Biochemist: The target is a SWIM zinc finger family protein from Lactobacillus delbrueckii.

Target sequence: MTLQWRKLFSNRILDRGRDYWKKDWVYAPSYSELPAGIHCRVGKPGQSYDVTIDFSDDWSEIKWMDCDCPYAAEGYNCKHEAACLYATELFIEGMQAIQEPLTSELPASDRKKRQEEIIEKVYGLDVTPKIGTI

Starting minibinder: QRSSSSSRSREYEELSYFYKQQKRITQREFREFVEELKGLLRERLKEMSPEEREELVAEAKLAVAIFFFALFRQ

Predicted complex (target, then binder):
Amino acid sequence: MTLQWRKLFSNRILDRGRDYWKKDWVYAPSYSELPAGIHCRVGKPGQSYDVTIDFSDDWSEIKWMDCDCPYAAEGYNCKHEAACLYATELFIEGMQAIQEPLTSELPASDRKKRQEEIIEKVYGLDVTPKIGTI
Amino acid sequence: QRSSSSSRSREYEELSYFYKQQKRITQREFREFVEELKGLLRERLKEMSPEEREELVAEAKLAVAIFFFALFRQ
Repeated sequence: MTLQWRKLFSNRILDRGRDYWKKDWVYAPSYSELPAGIHCRVGKPGQSYDVTIDFSDDWSEIKWMDCDCPYAAEGYNCKHEAACLYATELFIEGMQAIQEPLTSELPASDRKKRQEEIIEKVYGLDVTPKIGTI
Repeated sequence: QRSSSSSRSREYEELSYFYKQQKRITQREFREFVEELKGLLRERLKEMSPEEREELVAEAKLAVAIFFFALFRQ
């Protein structure tokens, strides 16, 4: 994996984020493709915050992270953002991995529109992998 | 139109279906699924028009997402 997200955090924040992830305090993960991004709620039950992380179109770089917790409001990368990344790392890895065969072969214009339609279906929990041939 | 996609999409559907039926997919099994999907993409993209490639790309990304988020809740 080429994304080295752990270096964006102190070791203390990484440890606390890992603890939150292990405790299953990362909820309702979702993703988008335009822009490429991830959203989770993270925290103790009853005290959770919204985490949003935006990526480059090929999922290879984090462009920015946001969390509505007080620590992040002060401008720091927080344990909630780290926990979100721990919980979704395999997804990011998978999205990056399929880029190798794709990056040299396809124009992007109509693909982005179709991907938006697919993302809406995934949020609706449609388990059918194919979206009506389009 | 029954198989609105080519045999290429059927292969992806079969892989996704198999892993979703497990309901207790491990992290290793997810990585294996992704590697199989990469192999299918490499093999199939060579023979496709731009429109067909676009569809395959979208299906591949959806498969990764569906498989991961079903696994995530386990």

Structural biologist: All structures and binding effects here are computed, and none is measured.

Biochemist: True or false: a candidate with E54N and F68L would outperform the starting binder.

Structural biologist: False, it is predicted to do far worse, with no reliable docking. E54 has no lasting contact, but F68 lies against the target's T88, L90 and F91. Leucine may be too small for that largely hydrophobic patch, though the replacements are not tested separately.

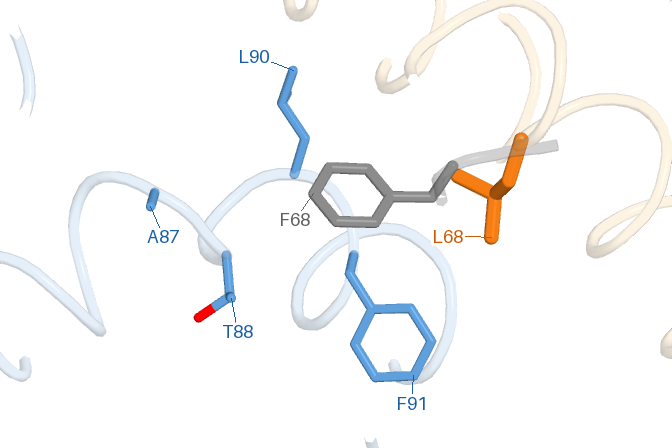
F68L overlaid on the earlier pose near target A87, T88, L90 and F91, with the old side chain gray, the new orange and the target blue. Only one of the repeated predictions is pictured each time, with dashes for its possible hydrogen bonds; the text follows the consensus of the predictions, so the two can differ.

Biochemist: Your verdict on K20W, V34L, F68I and F72D: help, hindrance or neither?

Structural biologist: A large predicted hindrance, again without a credible complex. K20 is outside the interface, but V34 meets target G94, where extra bulk may not fit. F68 loses its ring, and aspartate puts a charge where F72 covers target P29 and A87. Any could contribute.

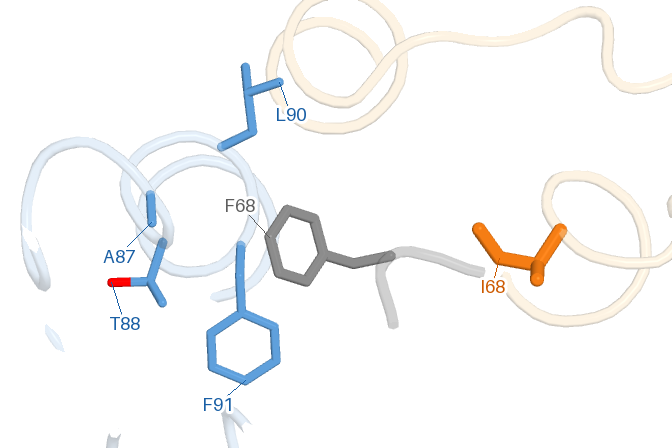
F68I overlaid on the earlier pose near target T88, L90 and F91.

Biochemist: Do K38E and P50Y cost us anything?

Structural biologist: Yes, a great deal of predicted binding, and the docking becomes uncertain. P50 makes no regular contact, whereas K38 rests on target A97 and forms a salt bridge with E100. Reversing its charge plausibly turns attraction into repulsion.

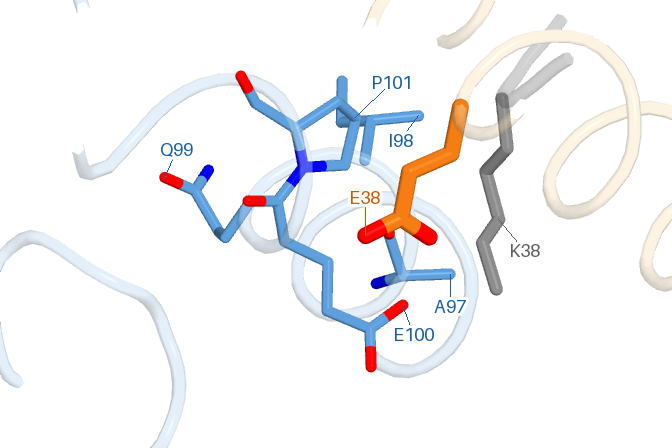
K38E overlaid on the earlier pose near target A97 and E100.

Biochemist: True or false: E13R with F69H would beat the incumbent.

Structural biologist: False, they roughly tie in the predictions, so the starting design stays. Position 13 is unengaged either way. F69 lies on target P29 and Y31, while histidine only grazes P29. The binder shifts and its F68 reaches P29, perhaps compensating.

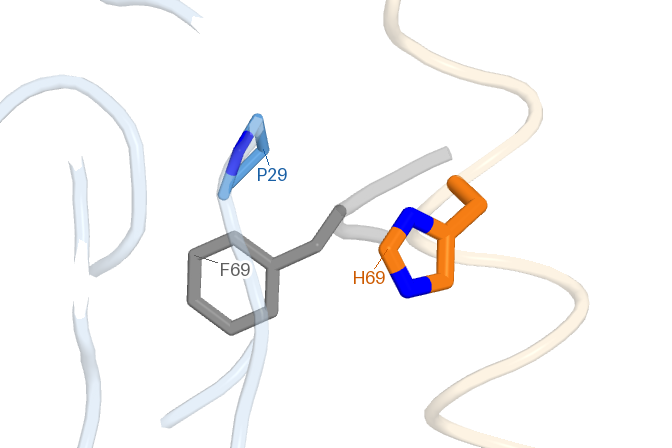
F69H near target P29, with the old binder overlaid on the new pose.

Biochemist: How would you judge L45M with P50L?

Structural biologist: A large predicted help, making this the incumbent. At the end of the binder's first helix, L45 contacts target L102, and flexible methionine adds P101 in an adjusted pose. Leucine 50, starting the second helix, brushes L102 where proline had no steady contact. Better hydrophobic coverage is a likely reason, but the credit is shared.

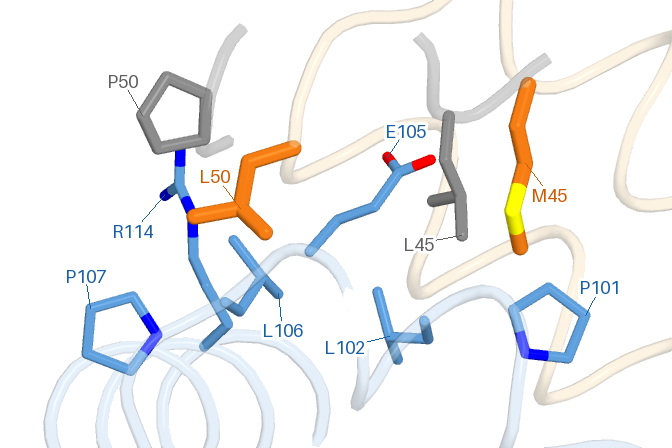
L45M and P50L near target P101, L102 and L106.

Biochemist: Does R53I cost us binding?

Structural biologist: Yes, predicted binding falls. R53 pairs with target E105, a salt bridge that isoleucine cannot make. The binder also moves, and its F69 leaves target S30. Position 53 appears to need positive charge.

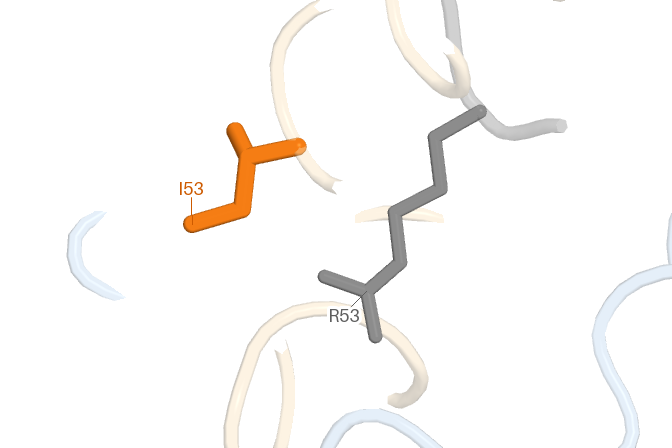
R53I with the old binder overlaid on the new pose and no target residue close enough to draw.

Biochemist: True or false: Q27E, L41Y, L50Y and E51D together would outperform the incumbent.

Structural biologist: False, they are expected to underperform. Position 27 stays on target L90, Y50 reaches L106, and D51 skims R114. But tyrosine 41 gives up leucine's hold on target I98 and P101, and in the altered pose binder K38 loses its bridge to E100. Those losses along the first helix may outweigh the additions.

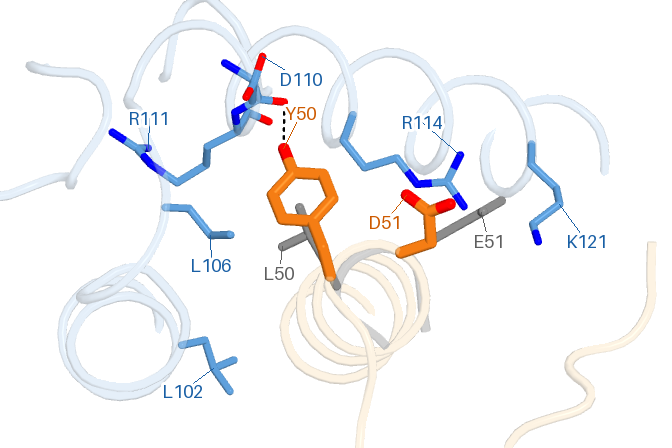
L50Y and E51D near target L102, L106 and R114.

Biochemist: Help, hindrance or neither for E54L with K61M?

Structural biologist: Neither, in the predictions, so we keep the incumbent. Leucine 54 extends glutamate's contact with target L102 to R114 and I118. Methionine 61 stays on target M95 and I98 but gives up Q99 and lysine's salt bridge to E33. Gain and loss may cancel.

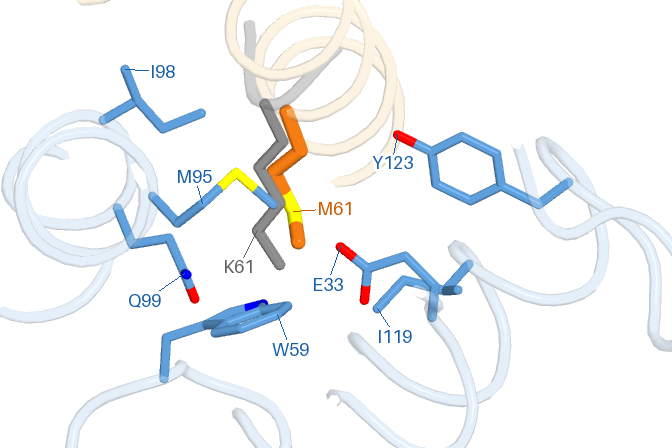
K61M near target E33, M95, I98 and Q99.

Biochemist: Is there a price for R31K with L50I?

Structural biologist: Yes, modelled binding weakens, despite new contacts elsewhere. Lysine 31 still lies on target L90 but lacks arginine's bridge to E93, perhaps because it is shorter. Isoleucine 50 loses leucine's light touch on target L102. Either could matter.

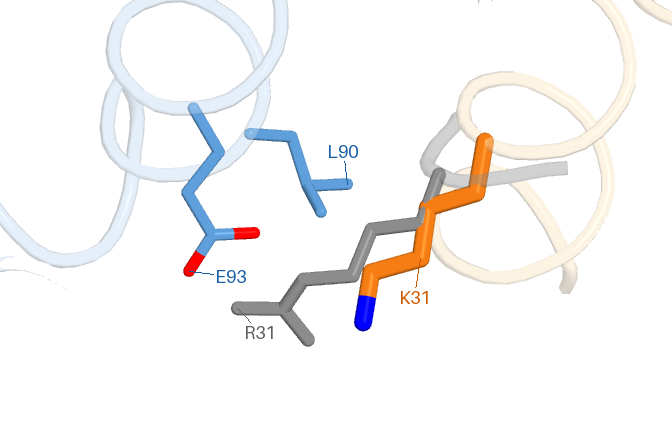
R31K near target L90 and E93, with the old binder overlaid on the new pose.

Biochemist: True or false: R53K would outperform the incumbent.

Structural biologist: True, it is predicted to bind better and takes over. Lysine preserves the bridge to target E105. As the pose adjusts, binder E54 pairs with target R114 and binder A58 meets target V122. The shorter side chain may let the second helix settle more closely.

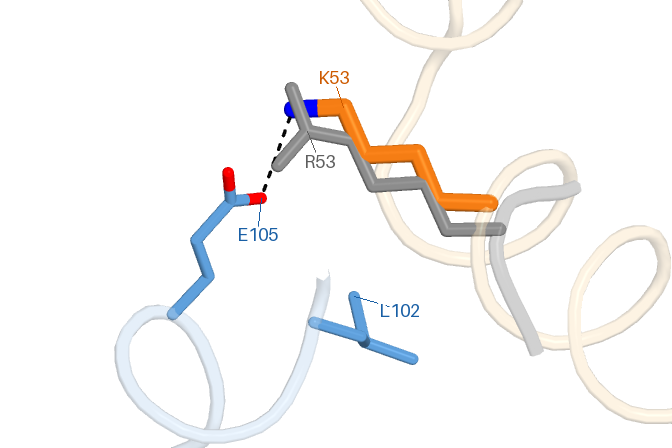
R53K near target L102 and E105.

Biochemist: What is your verdict on L62R?

Structural biologist: A predicted hindrance. L62 leans against target Y123, with a backbone hydrogen bond too, while arginine hardly reaches it. The binder moves, and its F30, A60 and F69 lose target G94, I98 and S30, respectively. That wider loosening may explain the decline.

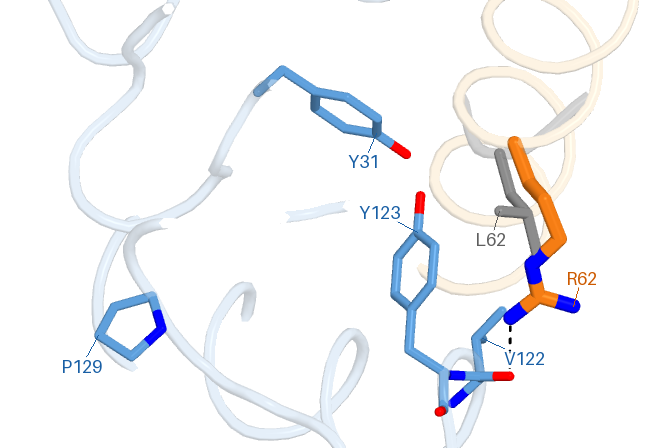
L62R near target Y31, V122 and Y123.

Biochemist: Do K20Q, F30V, V57F and F69K cost anything?

Structural biologist: Yes, predicted binding drops sharply, leaving no dependable pose. K20 is unengaged, but valine shrinks the ring covering target L90 and G94. Phenylalanine 57 may crowd target Q99 and L102, and lysine 69 brings charge against target P29, Y31 and F91. No single cause can be picked out.

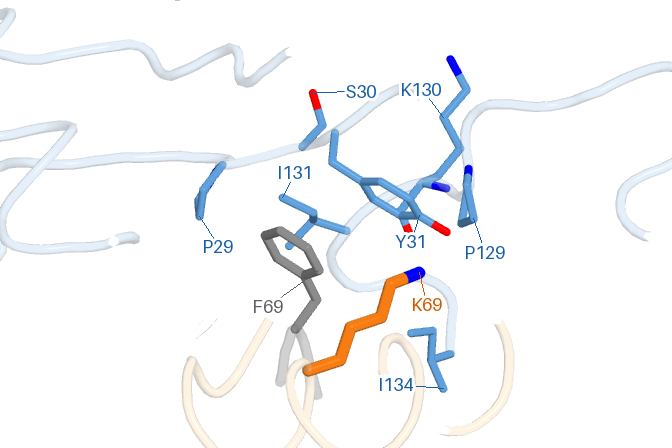
F69K overlaid on the earlier pose near target P29, S30 and Y31.

Biochemist: True or false: F30R, L37P, V57F and A70P would improve on the incumbent.

Structural biologist: False, the prediction is far worse, with no convincing placement. Arginine replaces a hydrophobic contact with target L90, and position 57 is again enlarged. L37 sits on target I98 and A70 just reaches I134; prolines there could disrupt both binder helices.

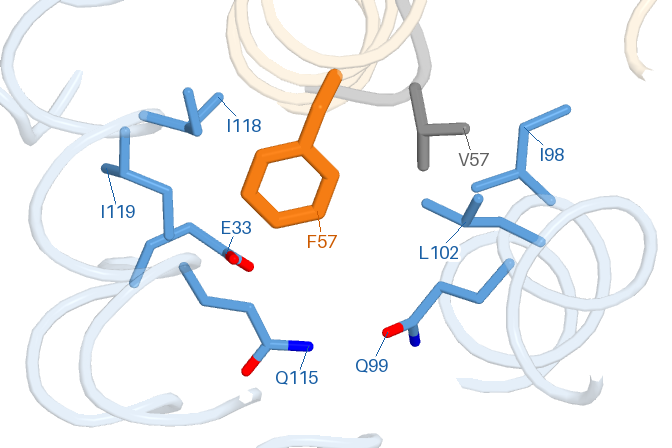
V57F overlaid on the earlier pose near target I98, Q99 and L102.

Biochemist: Does E54Q help, hinder or do neither?

Structural biologist: Neither, by the predictions, and the incumbent stays. Glutamine keeps target L102 but loses I118 and the bridge to R114, while binder E55 loses its bridge to target K121. The contacts don't explain the tie, but the charge at 54 seems dispensable.

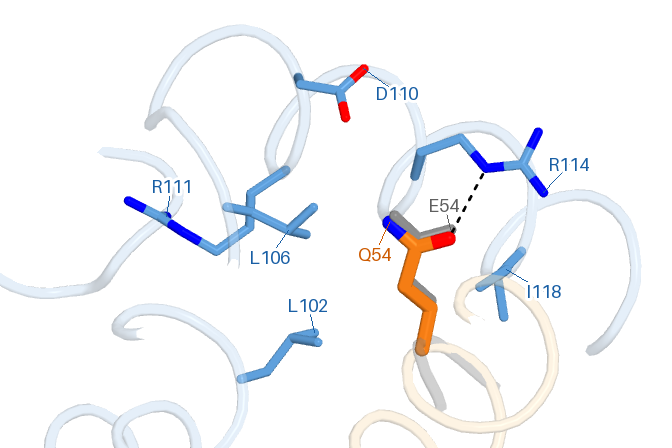
E54Q near target L102, R114 and I118.

Biochemist: Do we lose binding with R42V, L62R, L71M and R73A?

Structural biologist: No, predicted binding improves, and this becomes the incumbent. Valine 42 keeps the contact with target P101, position 71 remains unengaged, and alanine 73 meets target I131 where arginine had no steady partner. Binder V34 and V57 both gain target I98. Arginine 62 trades target Y123 for glancing contacts with Y31 and L125. Since L62R alone is unfavorable, its companions presumably offset it or change its setting.

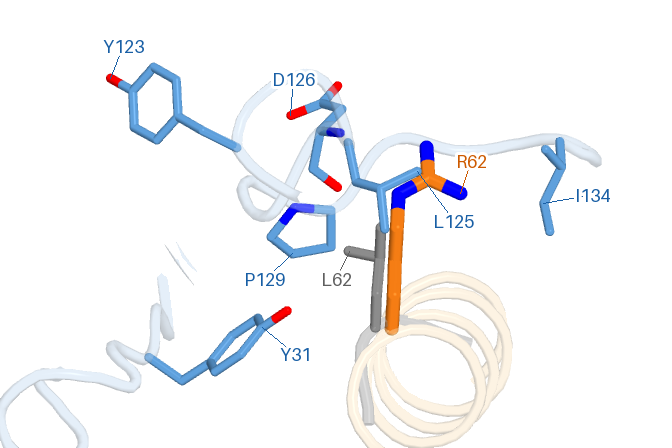
L62R near target Y31, Y123 and L125.

Biochemist: True or false: R31Y with K61T would outperform the incumbent.

Structural biologist: False, it falls far behind in the predictions. Tyrosine 31 keeps target L90 but exchanges the E93 salt bridge for a hydrogen bond. Short threonine 61 retains only target M95, losing I98, the Q99 hydrogen bond and the E33 bridge. Since the candidate with methionine there ties, length may matter more than charge, though R31Y could also be responsible.

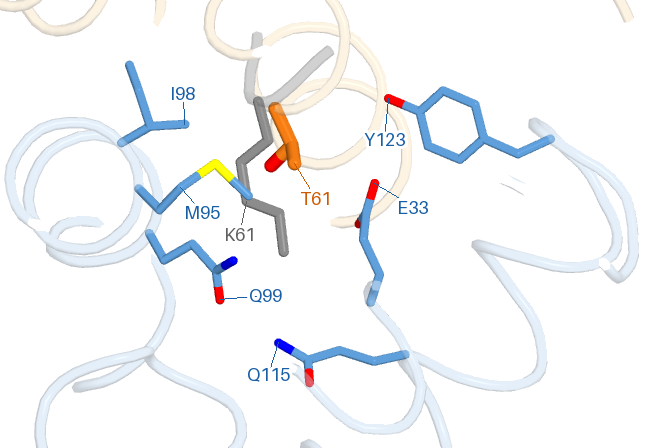
K61T near target E33, M95, I98 and Q99.

Biochemist: And your verdict on L37F, V42Y, F69M and F72Y?

Structural biologist: A large predicted hindrance. Y42 spreads over target E100, P101, S104 and L106, and Y72 hydrogen-bonds to the backbone of target V26. However, F37 scarcely meets target I98, and methionine 69 abandons target P29, Y31, F91 and P129. The binder shifts and its K53 loses the E105 bridge. The new contacts apparently cannot replace the old.

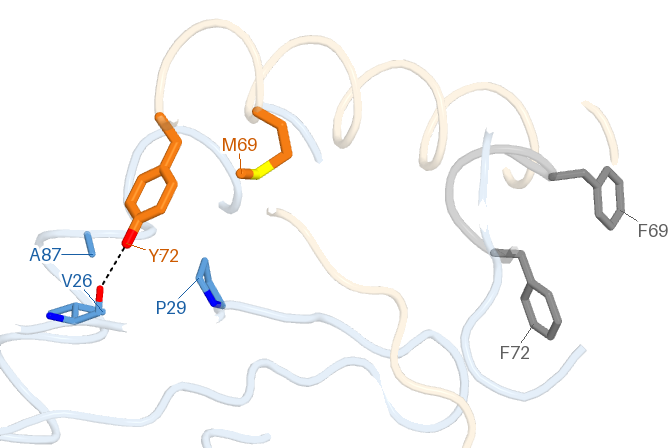
F69M and F72Y near target V26, P29 and A87, with the old binder overlaid on the new pose.

Biochemist: Which design comes out best overall?

Structural biologist: The one carrying R42V, L45M, P50L, R53K, L62R, L71M and R73A. It is predicted to bind far better than the start, with a confidently modelled interface.

Final sequence: QRSSSSSRSREYEELSYFYKQQKRITQREFREFVEELKGLLVERMKEMSLEEKEELVAEAKRAVAIFFFAMFAQ

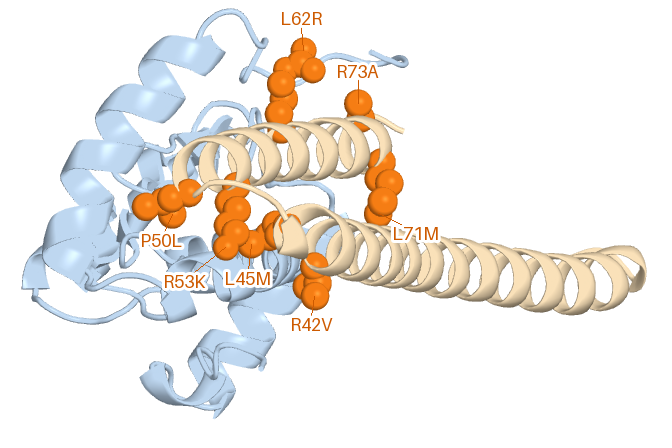
The final complex, with the target pale blue, the binder pale orange and the changed side chains as orange spheres.

Biochemist: So what does this target want from a binder?

Structural biologist: The predictions favor two intact helices laying hydrophobic side chains along the target's L90 to L102 stretch. Binder F30 and F68 cover L90, while the medium-sized V34, L37, L41, V57 and V64 surround I98. At one end, M45 and L50 reach target P101 and L106. At the other, rings at 69 and 72 cover target P29, and small A73 meets I131.

Positive binder residues face the target's glutamates: R31 with E93, K38 with E100, K61 with E33 and K53 with E105. The evidence is clearest at 53, where lysine beats arginine and isoleucine does worse than either. Position 54 appears tolerant.

The predictions discourage L62R on its own. With less certainty, because these changes come in groups, they also argue against mid-helix prolines, bulky rings at 37, 41 or 57, a smaller residue at 68, a short one at 61, reversed charge at 38, and charges at 30, 69 or 72.